# Side-chain substitutions in a nanobody against bacterial acyl carrier protein

A glutamate on a helix of the target, bacterial acyl carrier protein, met two tyrosines and an arginine in the starting nanobody model. Polar residues flanked it, and hydrophobic side chains and exposed loop backbone lay nearby. All structures and binding outcomes described here were computed rather than measured.

Target sequence: MKRNAERLRCLAAEREGESICDFARDFDTRQVDTWIVRAVYEQLQYHLADVSPAFPVRASDRLKEDLLLDDDDLDMDIAQEVEQRAGRSLDDTSTNPYFGKVKTVRDLVMFFQSQPK

Starting nanobody sequence: QWQLVESGGGLVQAGGSLRLSCTASGRTISKDTVGWYRQTAGNEREWVAYIYNDGIASYADSVKGRFTISRDNAKNTVYLQMNSLKPEDTAVYYCAASRLRLTDGYLYREYLSWGQGTPVTVSS

The two are predicted to dock like this:
């Protein structure tokens, strides 16, 4: 495994019964495209599936420190897939209000929300 | 070092078609995201289309339905088929190889190499 599986299994056990509905409640749907919320949640869950099926992701989770995602997970797989599914361009990110601030799952969602279509 | 070379540009009447090619030498680009960009005088470079390493394509709204990006990994080449061309498509077209990076809180596209450009002129 690429990750410390025991830490992640403990986290999943603490969150038993949480779903995408619980995750989505952390976002104001008047301000955030629910397609972005879903795409981010599902892609993170997909990459954690080898540890726990349907891993209960939270918006407050830190991508590297809590979810233990490495650069390859984040760079090529998750960000690329969310760019494709959300229809948001990552061509130029330098003026994004969240530039330099992407640490948590919430930050990632808000980052994509701030990119142009 | 390695390089990307665009070809296939030229003069075409509105409503016509062109096919641009982007060929790499010195690196296999089958694992890279390859994109097409265009630039008119006095303006910033505009994204047109990406093709990802898995072959899925993404397009700017201004070209959806008219342009198609594809790749031929055997020829180390990416194509942009441009149909139903309009005068506003007039630009110098560039290809670039890139990847997405998330490093130290920065999410950005890292450009590995750019081509030198191929001019496209669409007349009325």
């Amino acid at each position: 495994m690429k990750r410390n599986a025991e830490r992640l299994r403990c986290l999943a056990a603490e969150r038993e019964g949480e779903s995408i509905c619980d995750f989505a409640r952390d976002f104001d749907t008047r301000q955030v495209d629910t397609w972005i919320v879903r795409a981010v949640y599902e892609q993170l869950q997909y990459h954690l599936a080898d540890v726990s099926p349907a891993f209960p992701v939270r918006a407050s989770d830190r991508l590297k420190e809590d979810l233990l995602l490495d650069d390859d997970d984040l760079d090529m797989d998750i960000a690329q897939e969310v760019e494709q599914r959300a229809g948001r361009s990552l061509d130029d990110t330098s003026t994004n209000p969240y530039f330099g601030k992407v640490k948590t799952v919430r930050d990632l969602v808000m980052f994509f929300q701030s990119q142009p279509k | 070092q390695w390089q990307l070379v665009e070809s296939g540009g030229g003069l075409v009447q509105a409503g016509g078609s062109l096919r641009l090619s982007c060929t790499a030498s010195g690196r296999t680009i089958s694992k890279d995201t390859v994109g097409w960009y265009r630039q008119t005088a006095g303006n910033e470079r505009e994204w047109v289309a990406y093709i990802y390493n898995d072959g899925i394509a993404s397009y700017a709204d201004s070209v959806k339905g008219r342009f198609t990006i594809s790749r031929d990994n055997a020829k180390n080449t990416v194509y942009l088929q441009m149909n139903s061309l309009k005068p506003e498509d007039t630009a110098v077209y560039y290809c670039a190889a890139s990847r997405l990076r998330l490093t130290d809180g920065y999410l950005y596209r890292e450009y590995l190499s750019w081509g030198q450009g191929t001019p496209v002129t669409v007349s009325s």

Numbering runs sequentially along each chain and follows no antibody convention. Each round compared one substitution with the parent sequence, the best design up to that point.

## Round 1: L102->I

Binder L102, in CDR3, rested against target L74 and V102 and made a backbone hydrogen bond to D75. The L102->I variant showed poorer predicted binding and was set aside. It gave no reliable bound structure, but branching next to the backbone may have suited this hydrophobic patch badly.

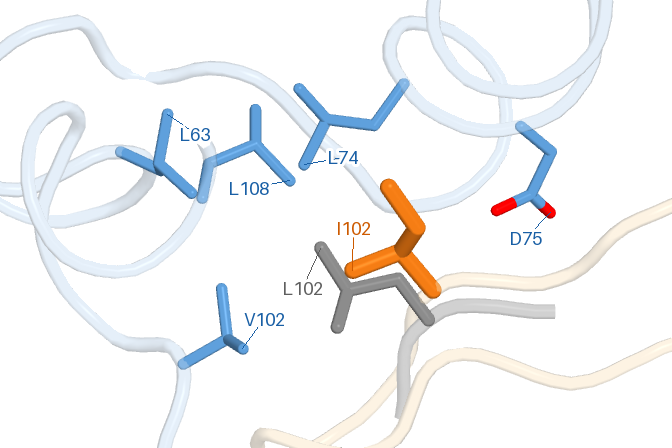
L102->I near target L74, D75 and V102, with the old side chain gray, the new one orange and target residues blue. Each close-up shows one of several predicted models, with close polar atoms joined by dashes; the description keeps to bonds found in a majority of the models.

## Round 2: L100->Y

Binder L100, also in CDR3, touched target A79, Q80 and L90. After L100->Y, the binder was predicted to lose affinity relative to the parent sequence, so leucine stayed. The new contacts were uncertain; a rigid phenol ring was perhaps too bulky or too polar for the space.

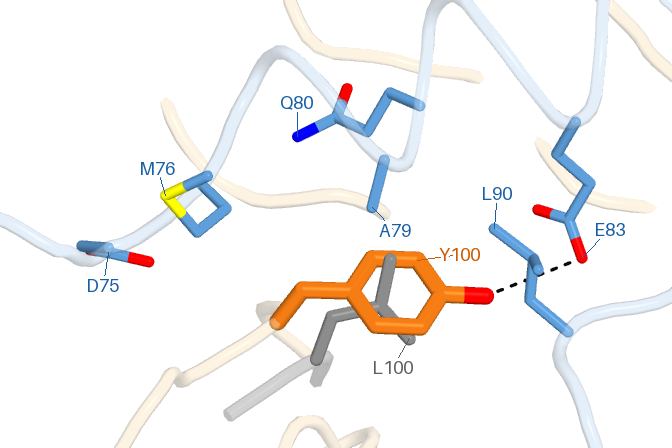
L100->Y with target A79, Q80, E83 and L90.

## Round 3: L100->R

Arginine next replaced the same leucine beside target A79, Q80 and L90. The computed verdict was destabilizing for binding, and the substitution was dropped. No dependable complex emerged. Although acidic target residues lay nearby, placing a charge against a largely nonpolar patch was probably costly.

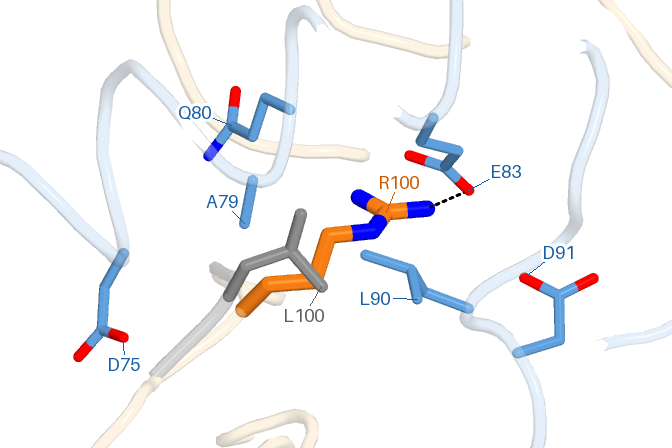
L100->R with target D75, A79, Q80, E83 and L90.

## Round 4: Y108->H

Binder Y108, in CDR3, only grazed target T93. The histidine variant showed poorer modelled binding and was not kept. Its placement on the target was uncertain, and so slight an original contact did not explain the loss.

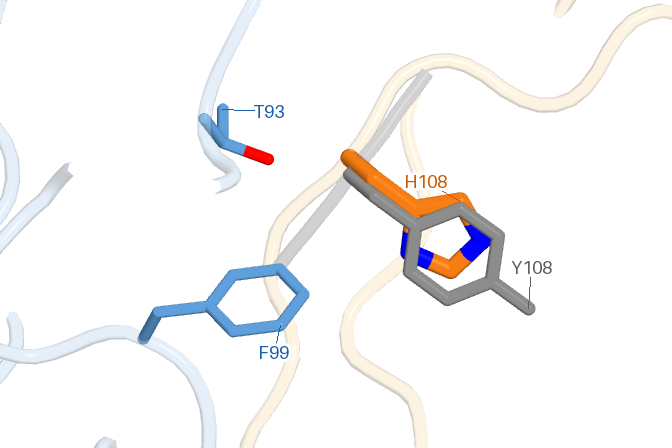
Y108->H with target T93 and F99.

## Round 5: Y108->L

Leucine offered a nonpolar replacement for the tyrosine that brushed target T93. After Y108->L, expected affinity fell below that of the parent sequence, again without a trustworthy pose. Tyrosine was retained. Since both replacements fared worse, its large ring may have supported the conformation of CDR3.

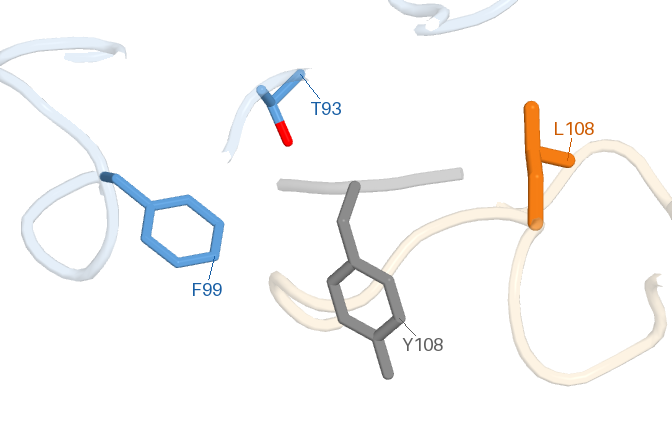
Y108->L, overlaid on the parent sequence's pose, with target T93 and F99.

## Round 6: Y52->F

Binder Y52, in CDR2, lay against target Q80, E83 and Q84 and hydrogen-bonded to E83, the helical glutamate. Removing its hydroxyl was predicted to be neutral for binding, and the parent sequence stood. Phenylalanine lost the hydrogen bond and the Q80 contact but still covered E83 and Q84, suggesting that the ring mattered more than the hydroxyl.

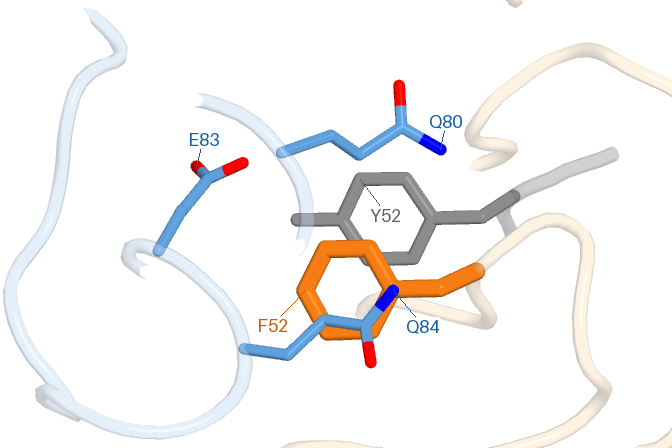
Y52->F with target Q80, E83 and Q84.

## Round 7: R109->Q

Binder R109, in CDR3, formed a salt bridge with target E83. The R109->Q variant showed poorer predicted binding and was discarded. Its contacts could not be assigned, but the shorter, uncharged glutamine presumably could not replace the ion pair.

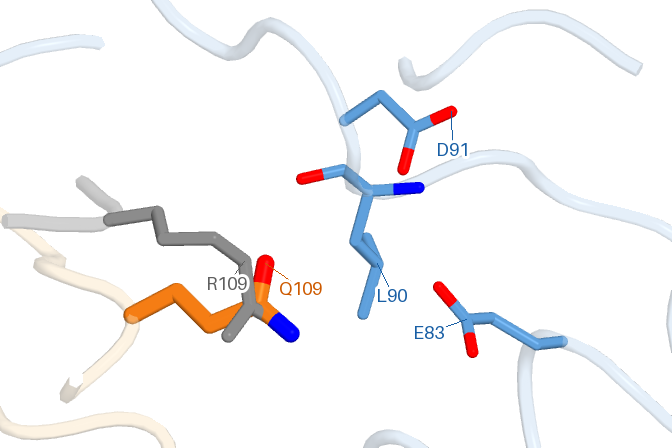
R109->Q with target E83, L90 and D91.

## Round 8: R101->E

Binder R101, another CDR3 arginine, lay against target D75 in a salt bridge. After the charge reversal, computed affinity was about level with the parent sequence, which was retained.

Binder E101 touched target D71 and sat near the like charges of D71 and D72, while binder L102 lost its backbone bond to target D75. However, binder R99 gained a salt bridge to target D72, and binder L100 reached target F112. These adjustments may have offset the losses.

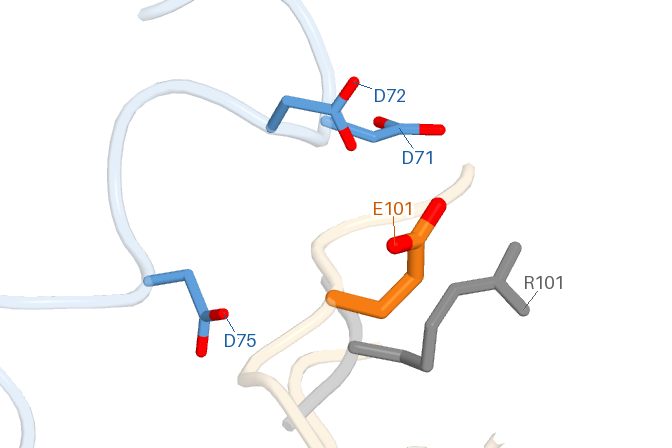
R101->E with target D71, D72 and D75.

## Round 9: D54->Y

Binder D54, in CDR2, held its negative charge close to that of target E81. The D54->Y variant showed better predicted binding and became the parent sequence.

The tyrosine lay against target E81 and hydrogen-bonded to it, and binder R109 gained a salt bridge to target D91. The substitution probably helped in two ways, removing a repulsion and adding a favorable contact, although this round could not separate them.

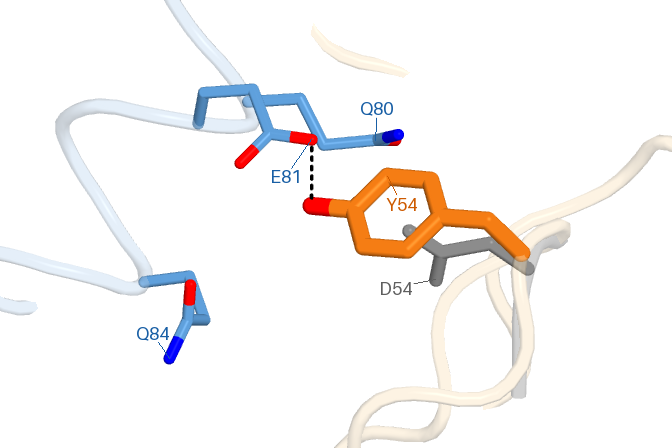
D54->Y with target Q80, E81 and Q84.

## Round 10: R101->P

In the new parent sequence, binder R101 had no persistent contact with the target. After R101->P, the binder was predicted to suffer a large loss in affinity, and arginine stayed. No reliable pose was obtained. Because glutamate had been tolerated earlier, the likely cause lay in the backbone: proline restricts rotation and lacks an amide hydrogen, either of which could distort CDR3.

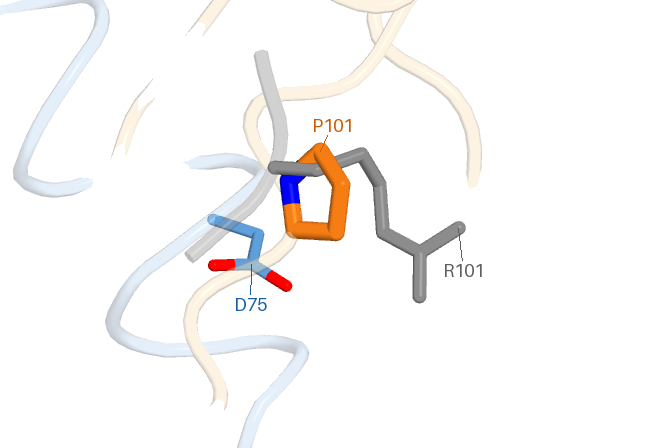
R101->P with target D75.

## Round 11: L100->R

Arginine was tried again at binder L100, which still contacted target A79, Q80 and L90 in the sequence carrying D54->Y. The computed verdict was strongly destabilizing for binding, and leucine remained. The complex was again poorly defined, consistent with a patch that favored a moderately sized nonpolar side chain in either background.

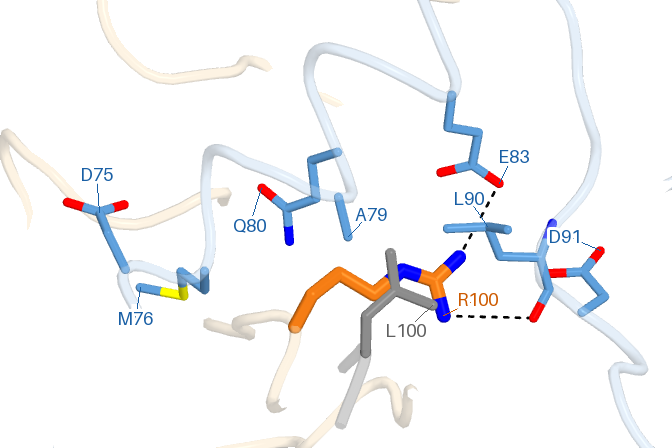
L100->R with target M76, A79, Q80, E83 and L90.

## Round 12: Y106->A

Binder Y106, in CDR3, leaned on target loop residues F99 and G100. The alanine variant showed essentially unchanged predicted binding and was not adopted. Alanine still touched target F99, and binder L107 gained contact with target A79. The ring apparently contributed little, or the new packing made up for its removal.

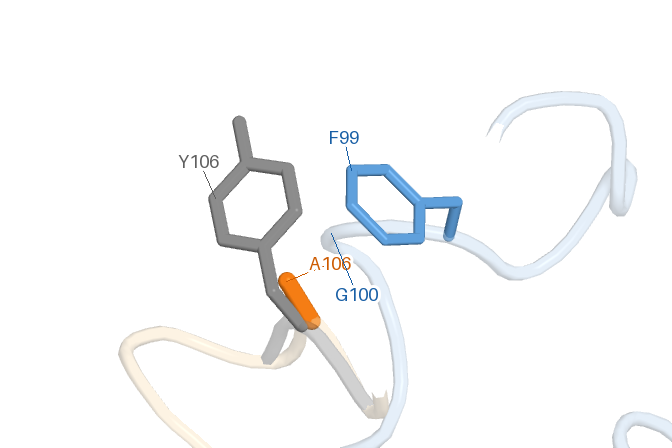
Y106->A with target F99 and G100.

## Round 13: G105->W

Binder G105, in CDR3, made backbone-to-backbone hydrogen bonds with target G100, K101 and V102. After G105->W, modelled affinity fell far below that of the parent sequence, so glycine was kept. The variant could not be placed with confidence. Glycine allows close approach and unusual backbone angles, and tryptophan probably prevented the two main chains from pairing.

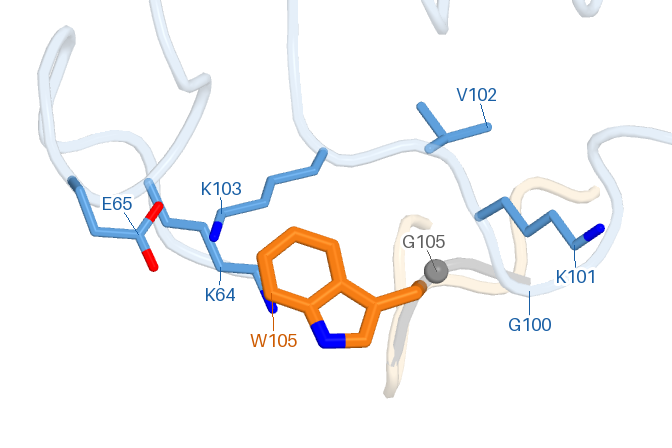
G105->W with target K64, G100, K101 and V102.

## Round 14: Y52->N

Binder Y52 now rested on target Q80 and Q84 and still hydrogen-bonded to E83. Asparagine was predicted to be destabilizing for binding and was not carried forward. Its contacts were unresolved, but comparison with the tolerated phenylalanine suggested that a small polar group could not stand in for an aromatic surface.

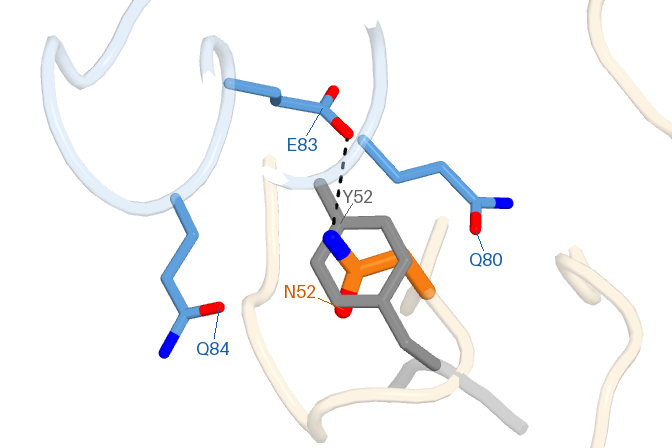
Y52->N with target Q80, E83 and Q84.

## Round 15: L102->F

In this parent sequence, binder L102 touched only target V102. The L102->F variant showed far better predicted binding and became the new parent sequence.

Phenylalanine contacted target K64, L74, D75 and V102 and made a backbone hydrogen bond to D75. Elsewhere, target S89 gained packing from binder W47 and a hydrogen bond from binder Y50, and binder L107 reached target A79. Target D91 lost its hydrogen bond to binder Y50 and its salt bridge to binder R109. The broad, flat ring probably filled the patch more fully than leucine. Given the earlier isoleucine result, shape appeared to matter as well as hydrophobicity.

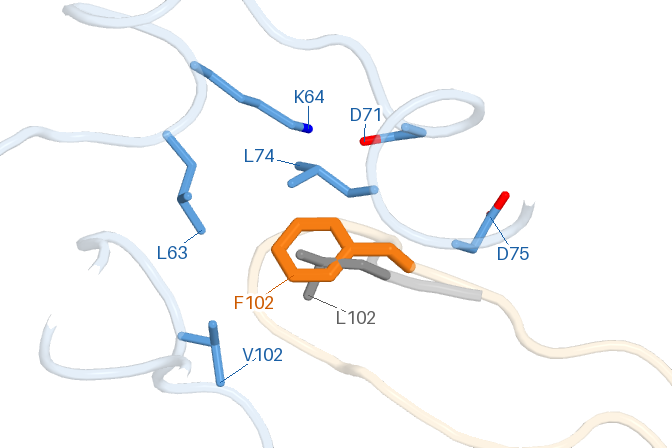
L102->F with target K64, L74, D75 and V102.

## Round 16: T33->I

Binder T33, in CDR1, hydrogen-bonded to target Q80. After T33->I, expected affinity roughly matched that of the parent sequence, and threonine stayed. Isoleucine packed against Q80 instead. Binder L100 and L107 gained contacts with target E83 and F112, respectively, and binder R109 hydrogen-bonded to the backbone of target L90. Together these may have balanced the lost bond.

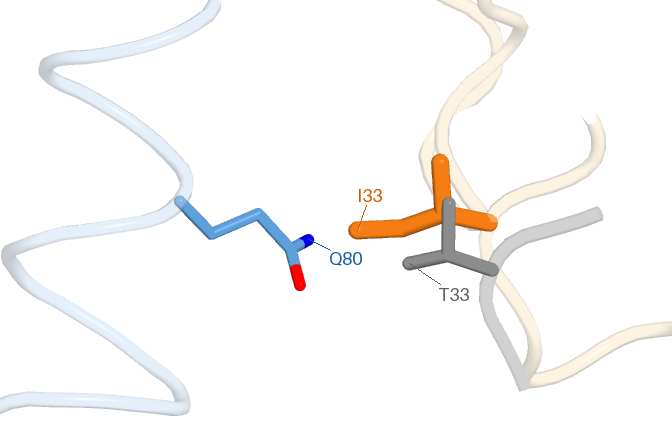
T33->I with target Q80.

## Round 17: I56->G

Binder I56, in CDR2, sat against target Q84. Removing its side chain was computed to be stabilizing for binding, and the substitution was kept. Glycine scarcely reached Q84, but binder Y54 now packed against that glutamine and hydrogen-bonded to it. Extra room or backbone freedom may have let the tyrosine settle more favorably on the helix.

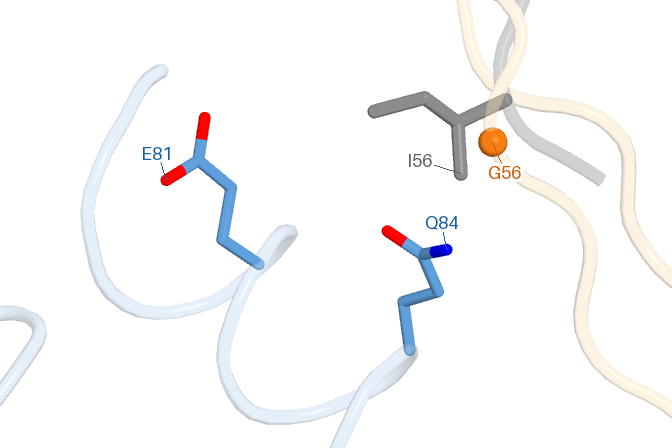
I56->G with target E81 and Q84.

## The resulting design and the target's preferences

The best design carried D54->Y/I56->G/L102->F. It was predicted to bind far better than the starting nanobody, with a confidently modelled interface.

Final nanobody sequence: QWQLVESGGGLVQAGGSLRLSCTASGRTISKDTVGWYRQTAGNEREWVAYIYNYGGASYADSVKGRFTISRDNAKNTVYLQMNSLKPEDTAVYYCAASRLRFTDGYLYREYLSWGQGTPVTVSS

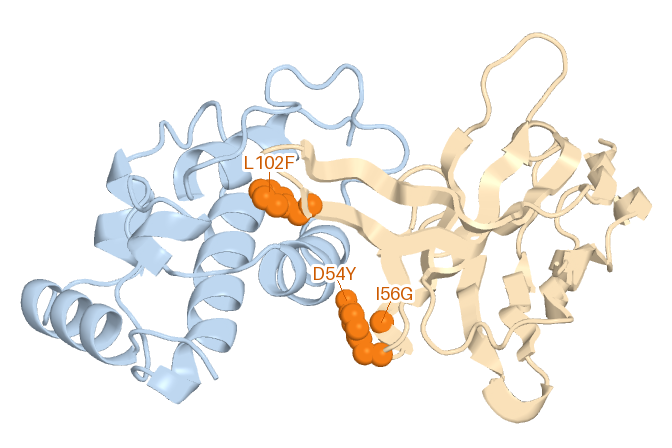
The whole final complex, with the target pale blue, the binder pale orange and side chains that differ from the start as orange spheres.

In CDR3, the predictions favored hydrophobic side chains of particular shapes: phenylalanine at binder position 102, against target K64, L74, D75 and V102, and leucine at position 100, against target A79, Q80 and L90. They also favored glycine at binder position 105 for backbone pairing, arginine at 109 opposite target E83, and tyrosine at 108 despite its minimal contact.

In CDR2, they favored an aromatic ring at 52 and tyrosine at 54 along the target helix from Q80 to Q84, with glycine at 56 in that setting. Binder positions 33 and 106 tolerated the substitutions tried, as did 101 with glutamate.

The predictions argued against aspartate at binder position 54, asparagine at 52, tyrosine or arginine at 100, isoleucine at 102, smaller residues at 108 and loss of the charge at 109. Along with arginine at 100, the largest predicted penalties came from proline at 101 and tryptophan at 105, both likely to disturb the CDR3 backbone.